Biochemist: The target is a DUF6036 domain-containing protein from Mycobacteriales, possibly just one domain of it: MRRDQLEHAIRAACQIAGLTEVIIVGSQAILGTYTEDELPFYATRSAEVDVLPIADGSDEIARLADEIEGVAGEFSPFAELHGFNIDGVDLQTSALPEGWRGRLVKVQNPNTAAPSGEPQFIGWCLDKEDLCVAKLCALREKDQNFVDALITANLVDPRVITTRLTTVPEAHRPAAERAAHWLAHRTSSAGGG

The starting design is a 63-residue minibinder: SRYMAVLEIIAALVKQALDNGDSVEVLIERLRAAVGPDPAFDEWARLMYEKRQAKRAEREGRR

The two are predicted to dock like this:
């Protein structure tokens, strides 16, 4: 995806949910830190923006996530018209390291604004290494390709990723152990990537 | 366009069916009544229904 499509997704998600700010997770959160011109091929392949609504209580978050997906999700008229979809997420499909909320990357500019030009909605994108932690805890082939491409391009620090893997919630500890093993063997096999 | 107008109808009927606990077969029956029989629209409606149903079930399983 492109940075301008992320900015579009932020304003659309905020308008659908009646919010002024949202959290961006998943692979396209990387567009908060780097533009598509700076990213390797495997970091730009997704056509999905994953949005975590900012609201009080898990029930309200789930309701807003369902509303976003119902309007702009996969197979929606929005997705057909714009060539990308917006997934509403309501929690913890990802393992996130301690302190991740304090490392969010702010995206706010005239392109994230309501049609009137005000307000400028805010997308809070996951930090690049926190995003890699979440991806490696999922450890699908596409997640491995995503993180490997970013490490190979010197866009993320594998030592920071390794350290943060130790701080994921206990429920995700087995996934973080598999992630740490993959990351260590990647470096060993590649001769120090 | 006619195509995009039908997709809007599908989206509305999918939401209604899921909110009421209706089956995908009930959804497709309503769709055919609304826009006439078309296998491509039936498949689109089925895919949207199944995607959203699975996501709602995932969210409910965490409550």
């Amino acid at each position: 995806m492109r940075r301008d499509q992320l900015e579009h997704a932020i304003r659309a998600a905020c308008q659908i949910a009646g919010l002024t700010e949202v959290i961006i997770v998943g692979s396209q959160a990387i567009l908060g830190t780097y533009t598509e011109d700076e990213l390797p091929f495997y970091a730009t392949r997704s056509a999905e923006v994953d949005v975590l609504p900012i609201a009080d209580g898990s029930d309200e978050i789930a309701r807003l996530a369902d509303e976003i997906e119902g309007v702009a999700g996969e197979f929606s008229p929005f997705a057909e018209l714009h060539g990308f979809n917006i997934d509403g997420v309501d929690l913890q499909t990802s393992a996130l390291p301690e302190g991740w909320r304090g490392r969010l990357v702010k995206v706010q500019n005239p392109n994230t604004a309501a049609p009137s030009g005000e307000p400028q909605f805010i997308g809070w994108c996951l930090d690049k290494e926190d995003l890699c932690v979440a991806k490696l805890c999922a450890l699908r082939e596409k997640d491995q390709n995503f993180v490997d491409a970013l490490i190979t391009a010197n866009l993320v620090d594998p030592r920071v990723i390794t350290t943060r893997l130790t701080t994921v919630p206990e429920a995700h500890r087995p996934a973080a152990e598999r992630a740490a093993h993959w990351l260590a063997h990647r470096t060993s096999s590649a001769g120090g990537g | 366009s006619r195509y995009m107008a039908v997709l809007e109808i599908i989206a509305a009927l999918v939401k209604q069916a899921l909110d009421n606990g209706d089956s995908v077969e009930v959804l497709i029956e309503r769709l055919r009544a609304a826009v006439g029989p078309d296998p491509a629209f039936d498949e689109w409606a089925r895919l949207m229904y199944e995607k959203r149903q699975a996501k709602r079930a995932e969210r409910e399983g965490r409550r």

Where do they meet?

Structural biologist: Binder helix 1 lies against target P77 and E80. Binder helix 3 runs from F75, in a target loop, past an acidic stretch that includes helical D66 and E69, strand residue D87 and loop residue D90. All the structures and binding effects here are computed rather than measured, and may be mistaken.

Biochemist: What does M48I do, in binder helix 3?

Structural biologist: The mutant is expected to be a weaker binder than the start. Methionine rests against target F75, whereas isoleucine leaves the complex without a reliable pose. Its shorter, β-branched side chain may fit that surface less well.

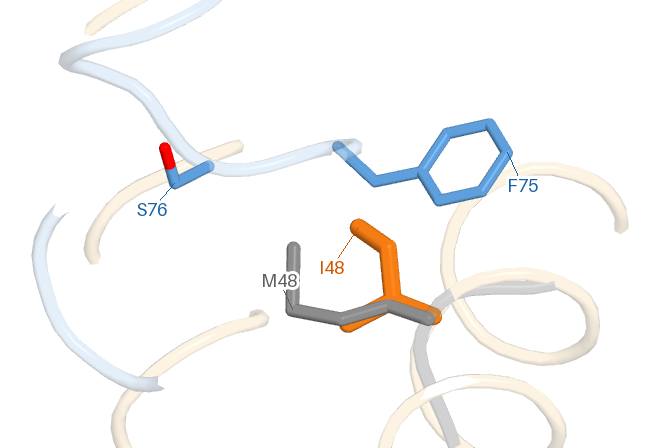
M48I laid onto the earlier design's pose near F75 and S76, with the old side chain gray, the new one orange and target residues blue. Throughout, dashed lines are the polar contacts of just the one model drawn; the text counts only contacts that most of the models share.

Biochemist: And R52Y, one turn along?

Structural biologist: A predicted loss against the start. Arginine forms a salt bridge with target D66, hydrogen-bonds to its backbone and touches G70. The mutant's placement is uncertain, but tyrosine has no charge to offer D66, which is a likely cause.

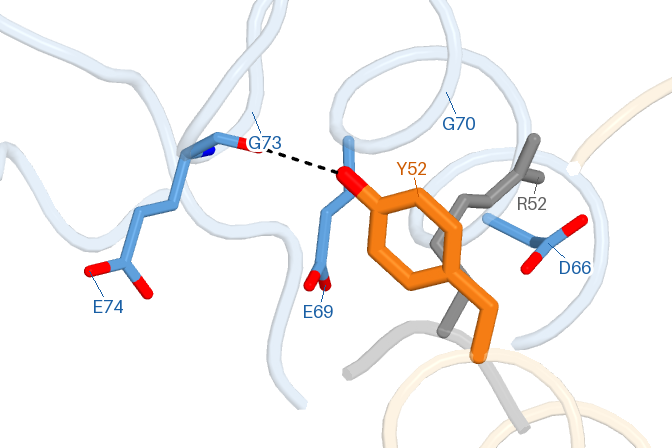
R52Y with target D66, E69 and G70.

Biochemist: What about Y3R, in helix 1?

Structural biologist: That is predicted to be helpful, and it becomes the running best. Tyrosine only leans on target E80, while arginine keeps that contact and adds a salt bridge. The new charge pair probably explains the gain, even though binder K55 loses its bridge to target E69 in this model.

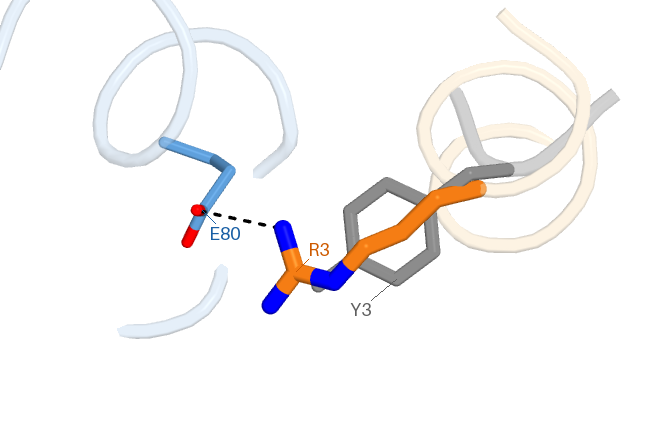
Y3R beside target E80.

Biochemist: With R3 in place, how does R59I fare?

Structural biologist: It is predicted to be very damaging. From helix 3, R59 lies across target A62, A65 and D66, pairs with D66 and E69, and hydrogen-bonds to the G88 backbone. Isoleucine can supply none of those polar interactions, which may be why no dependable pose emerges.

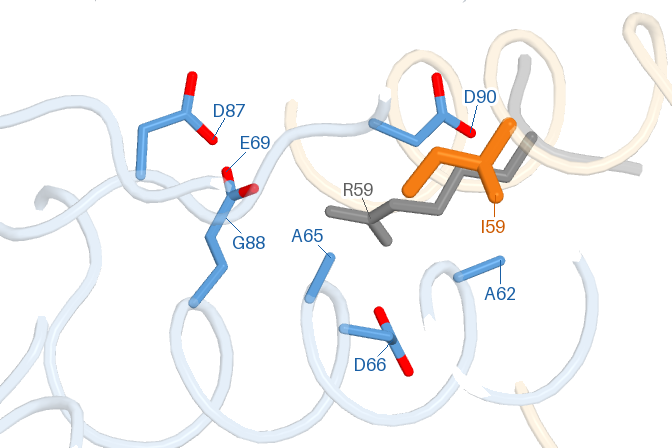
R59I among target A62, A65, D66, E69 and G88.

Biochemist: And K55Y, on the same face of that helix?

Structural biologist: Far inferior to the running best by the score. Lysine lies along target E69 and forms a salt bridge with D87. The mutant's contacts can't be trusted, but I infer that a bulky neutral ring is a poor substitute for a flexible cation between these acids.

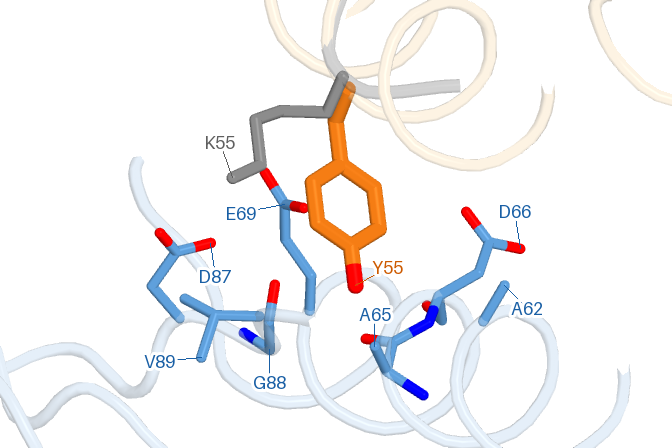
K55Y laid onto the earlier design's pose near target E69, D87 and G88.

Biochemist: What happens with R62I, at the end of helix 3?

Structural biologist: It is predicted to be harmless but no improvement, so R62 stays. Isoleucine gives up the salt bridge to target D90 and still touches Q92 and T93. A charge pair at a helix end may be too exposed and mobile to contribute much.

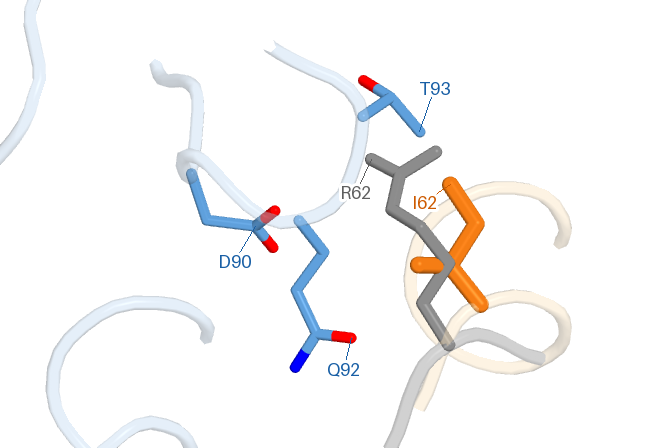
R62I with target D90, Q92 and T93.

Biochemist: Back in helix 1, what does E8D do?

Structural biologist: It brings a large predicted loss. Glutamate sits against the ring of target P77, and with aspartate the binding mode becomes uncertain. The charge is unchanged, so shorter reach or aspartate's lower helix propensity could be responsible.

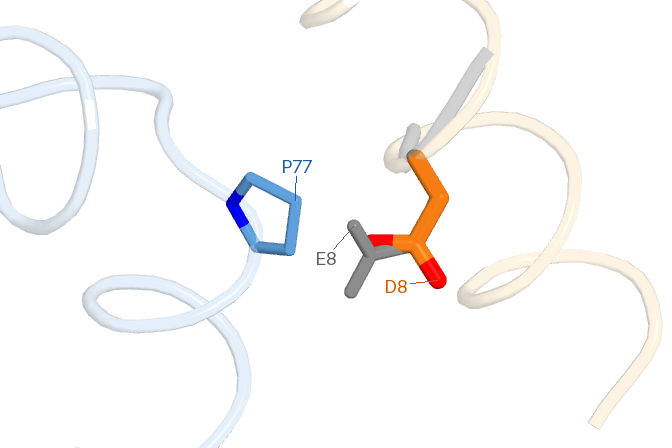
E8D beside target P77.

Biochemist: Suppose the arginine at position 3 changes, as R3N?

Structural biologist: That mutant is expected to be a much weaker binder than the running best. R3 both touches target E80 and pairs with its charge, while asparagine yields no convincing complex. Tyrosine is also neutral and does not fare so badly here, so length probably matters as well as charge.

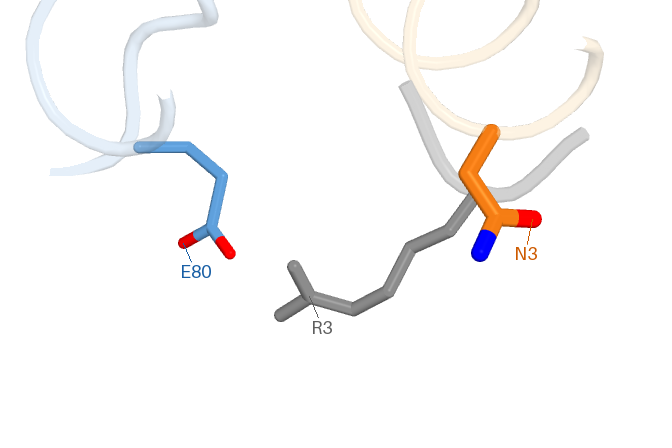
R3N beside target E80.

Biochemist: How about L47V, in helix 3?

Structural biologist: Strongly harmful, by prediction. Leucine makes a hydrophobic contact with target F75, and the valine mutant cannot be placed with confidence. Valine is shorter and less at home in a helix, so it may fail to meet the ring.

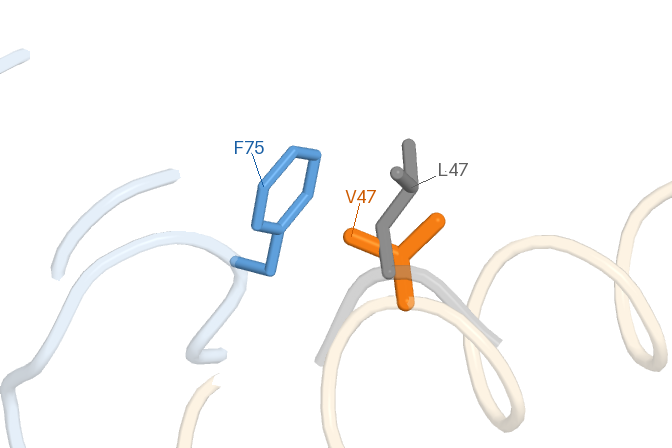
L47V next to target F75.

Biochemist: And A11K, in helix 1?

Structural biologist: By the score it is far inferior to the running best. Alanine's methyl group sits against target P77. There is no trustworthy pose for lysine, though a long charged chain plausibly crowds a spot suited to something small and nonpolar.

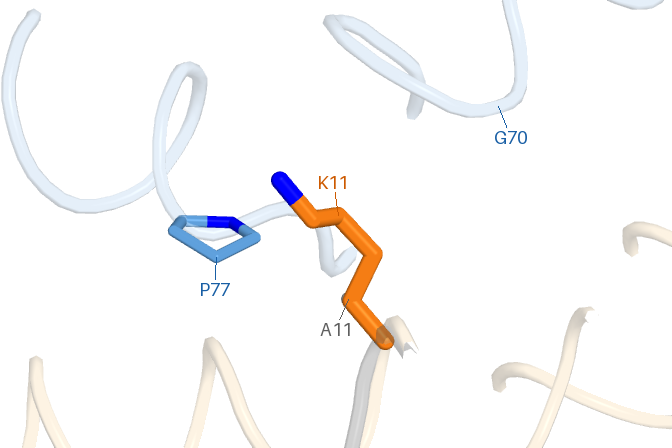
A11K laid onto the earlier design's pose near target G70 and P77.

Biochemist: What comes of W44R, in helix 3?

Structural biologist: A predicted gain, and it joins R3 in the running best. Like tryptophan, arginine lies against target F75 and hydrogen-bonds to its backbone, but it also forms a salt bridge with E80. Binder R3 loses its packing against E80, though not its charge pairing. The benefit seems to come from adding a charge partner while preserving the hold on the loop.

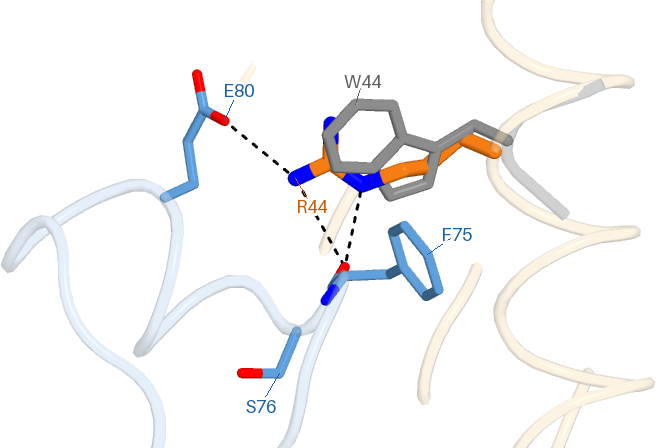
W44R with target F75, S76 and E80.

Biochemist: Returning to position 8, what about E8Y?

Structural biologist: It is predicted to be advantageous and is carried forward with R3 and R44. Both side chains touch target P77, so the contacts alone don't explain the difference. Aromatic rings often stack well on proline, and shedding a negative charge may help near an acidic surface. Together with the aspartate result, that suggests a preference for a broader, uncharged side chain.

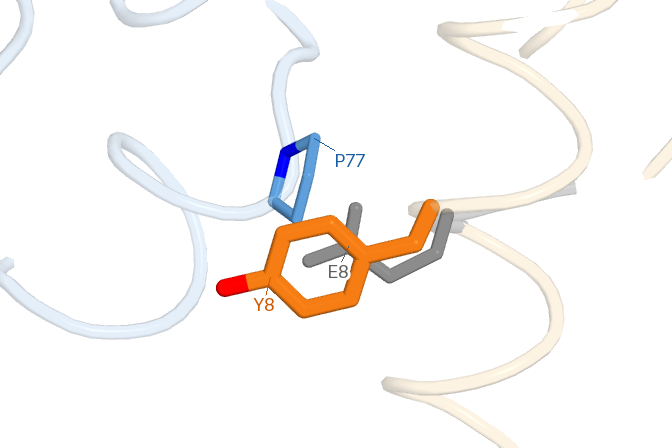
E8Y beside target P77.

Biochemist: And L47W?

Structural biologist: Expect a much weaker binder than the running best. Leucine's contact with target F75 gives way to an unreliable pose. Since valine also fares badly, I suspect this position needs a close fit in size and shape, with tryptophan too large.

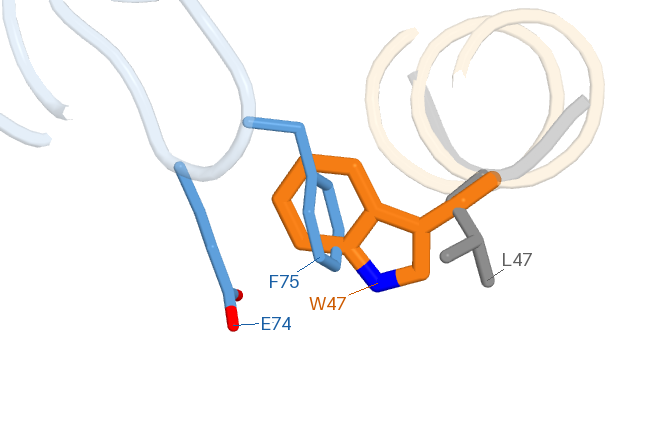
L47W laid onto the earlier design's pose near target E74 and F75.

Biochemist: What does K51N do, a turn further along?

Structural biologist: It is predicted to be tolerated, about level with the running best, which keeps K51. Lysine touches target E74 and forms a salt bridge with it, whereas asparagine hydrogen-bonds to E69 and touches F75. Elsewhere, binder R59 gains contact with target D66 and binder R63 with A62. Binder M4 loses contact with E80, and K55 loses the E69 bridge it had regained and a hydrogen bond to the G88 backbone. These exchanges appear to cancel.

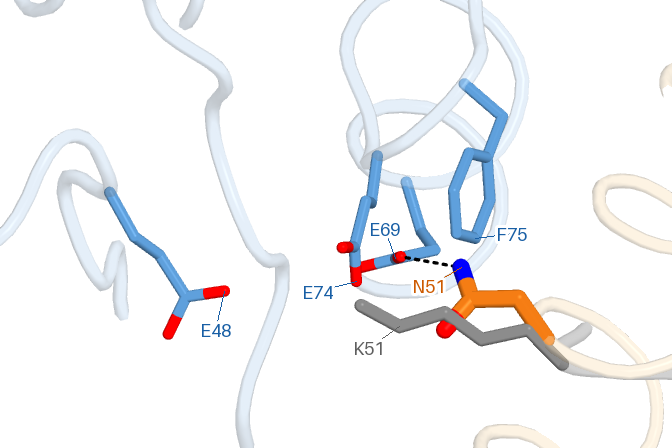
K51N among target E48, E69, E74 and F75.

Biochemist: And M48F?

Structural biologist: This mutant is superior by the score and becomes the running best. Methionine here touches target F75 and S76, and phenylalanine keeps both while reaching G70. Binder K51 now touches F75, A11 is back against P77, and R44 adds a hydrogen bond to the S76 backbone, although R52 loses its own to the D66 backbone. A flat ring probably fills this space better than either methionine or the shorter isoleucine.

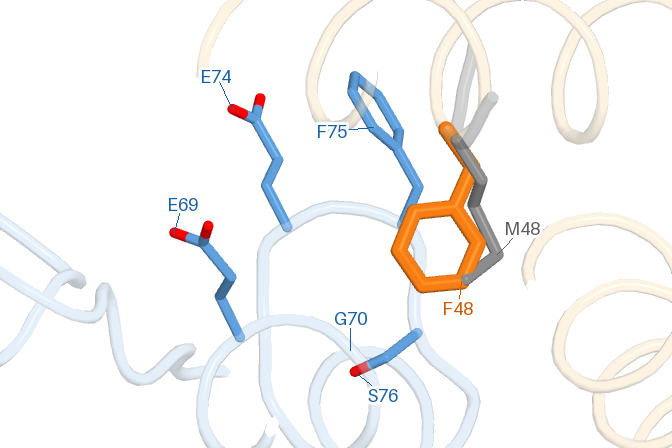
M48F with target G70, F75 and S76.

Biochemist: Which design is best overall?

Structural biologist: The one combining Y3R, E8Y, W44R and M48F. It is expected to be a much stronger binder than the start, and its interface is predicted with confidence: SRRMAVLYIIAALVKQALDNGDSVEVLIERLRAAVGPDPAFDERARLFYEKRQAKRAEREGRR

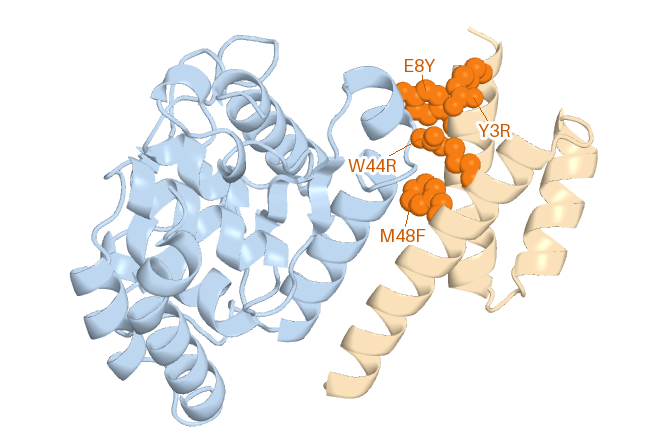
The whole final complex, with the target pale blue, the binder pale orange and the side chains that differ from the start as orange spheres.

Biochemist: So what does this target want from a binder?

Structural biologist: The predictions favor a snug, largely nonpolar fit around target F75 and P77, flanked by long cationic side chains. Against F75, that means leucine at binder position 47 and phenylalanine at 48. Against P77, it means tyrosine at 8 and a small alanine at 11, alongside M4 and L7, whose roles are untested. Arginines at 3 and 44 pair with target E80, and R44 also holds the loop backbone. Binder R52, K55 and R59 serve the acidic patch of D66, E69 and D87, while positions 51 and 62 can each give up a salt bridge at little predicted cost.

The predictions argue against uncharged, hydrophobic replacements at 52, 55 and 59, short side chains at 3 and 8, β-branched ones at 47 and 48, and extra bulk at 11 or 47.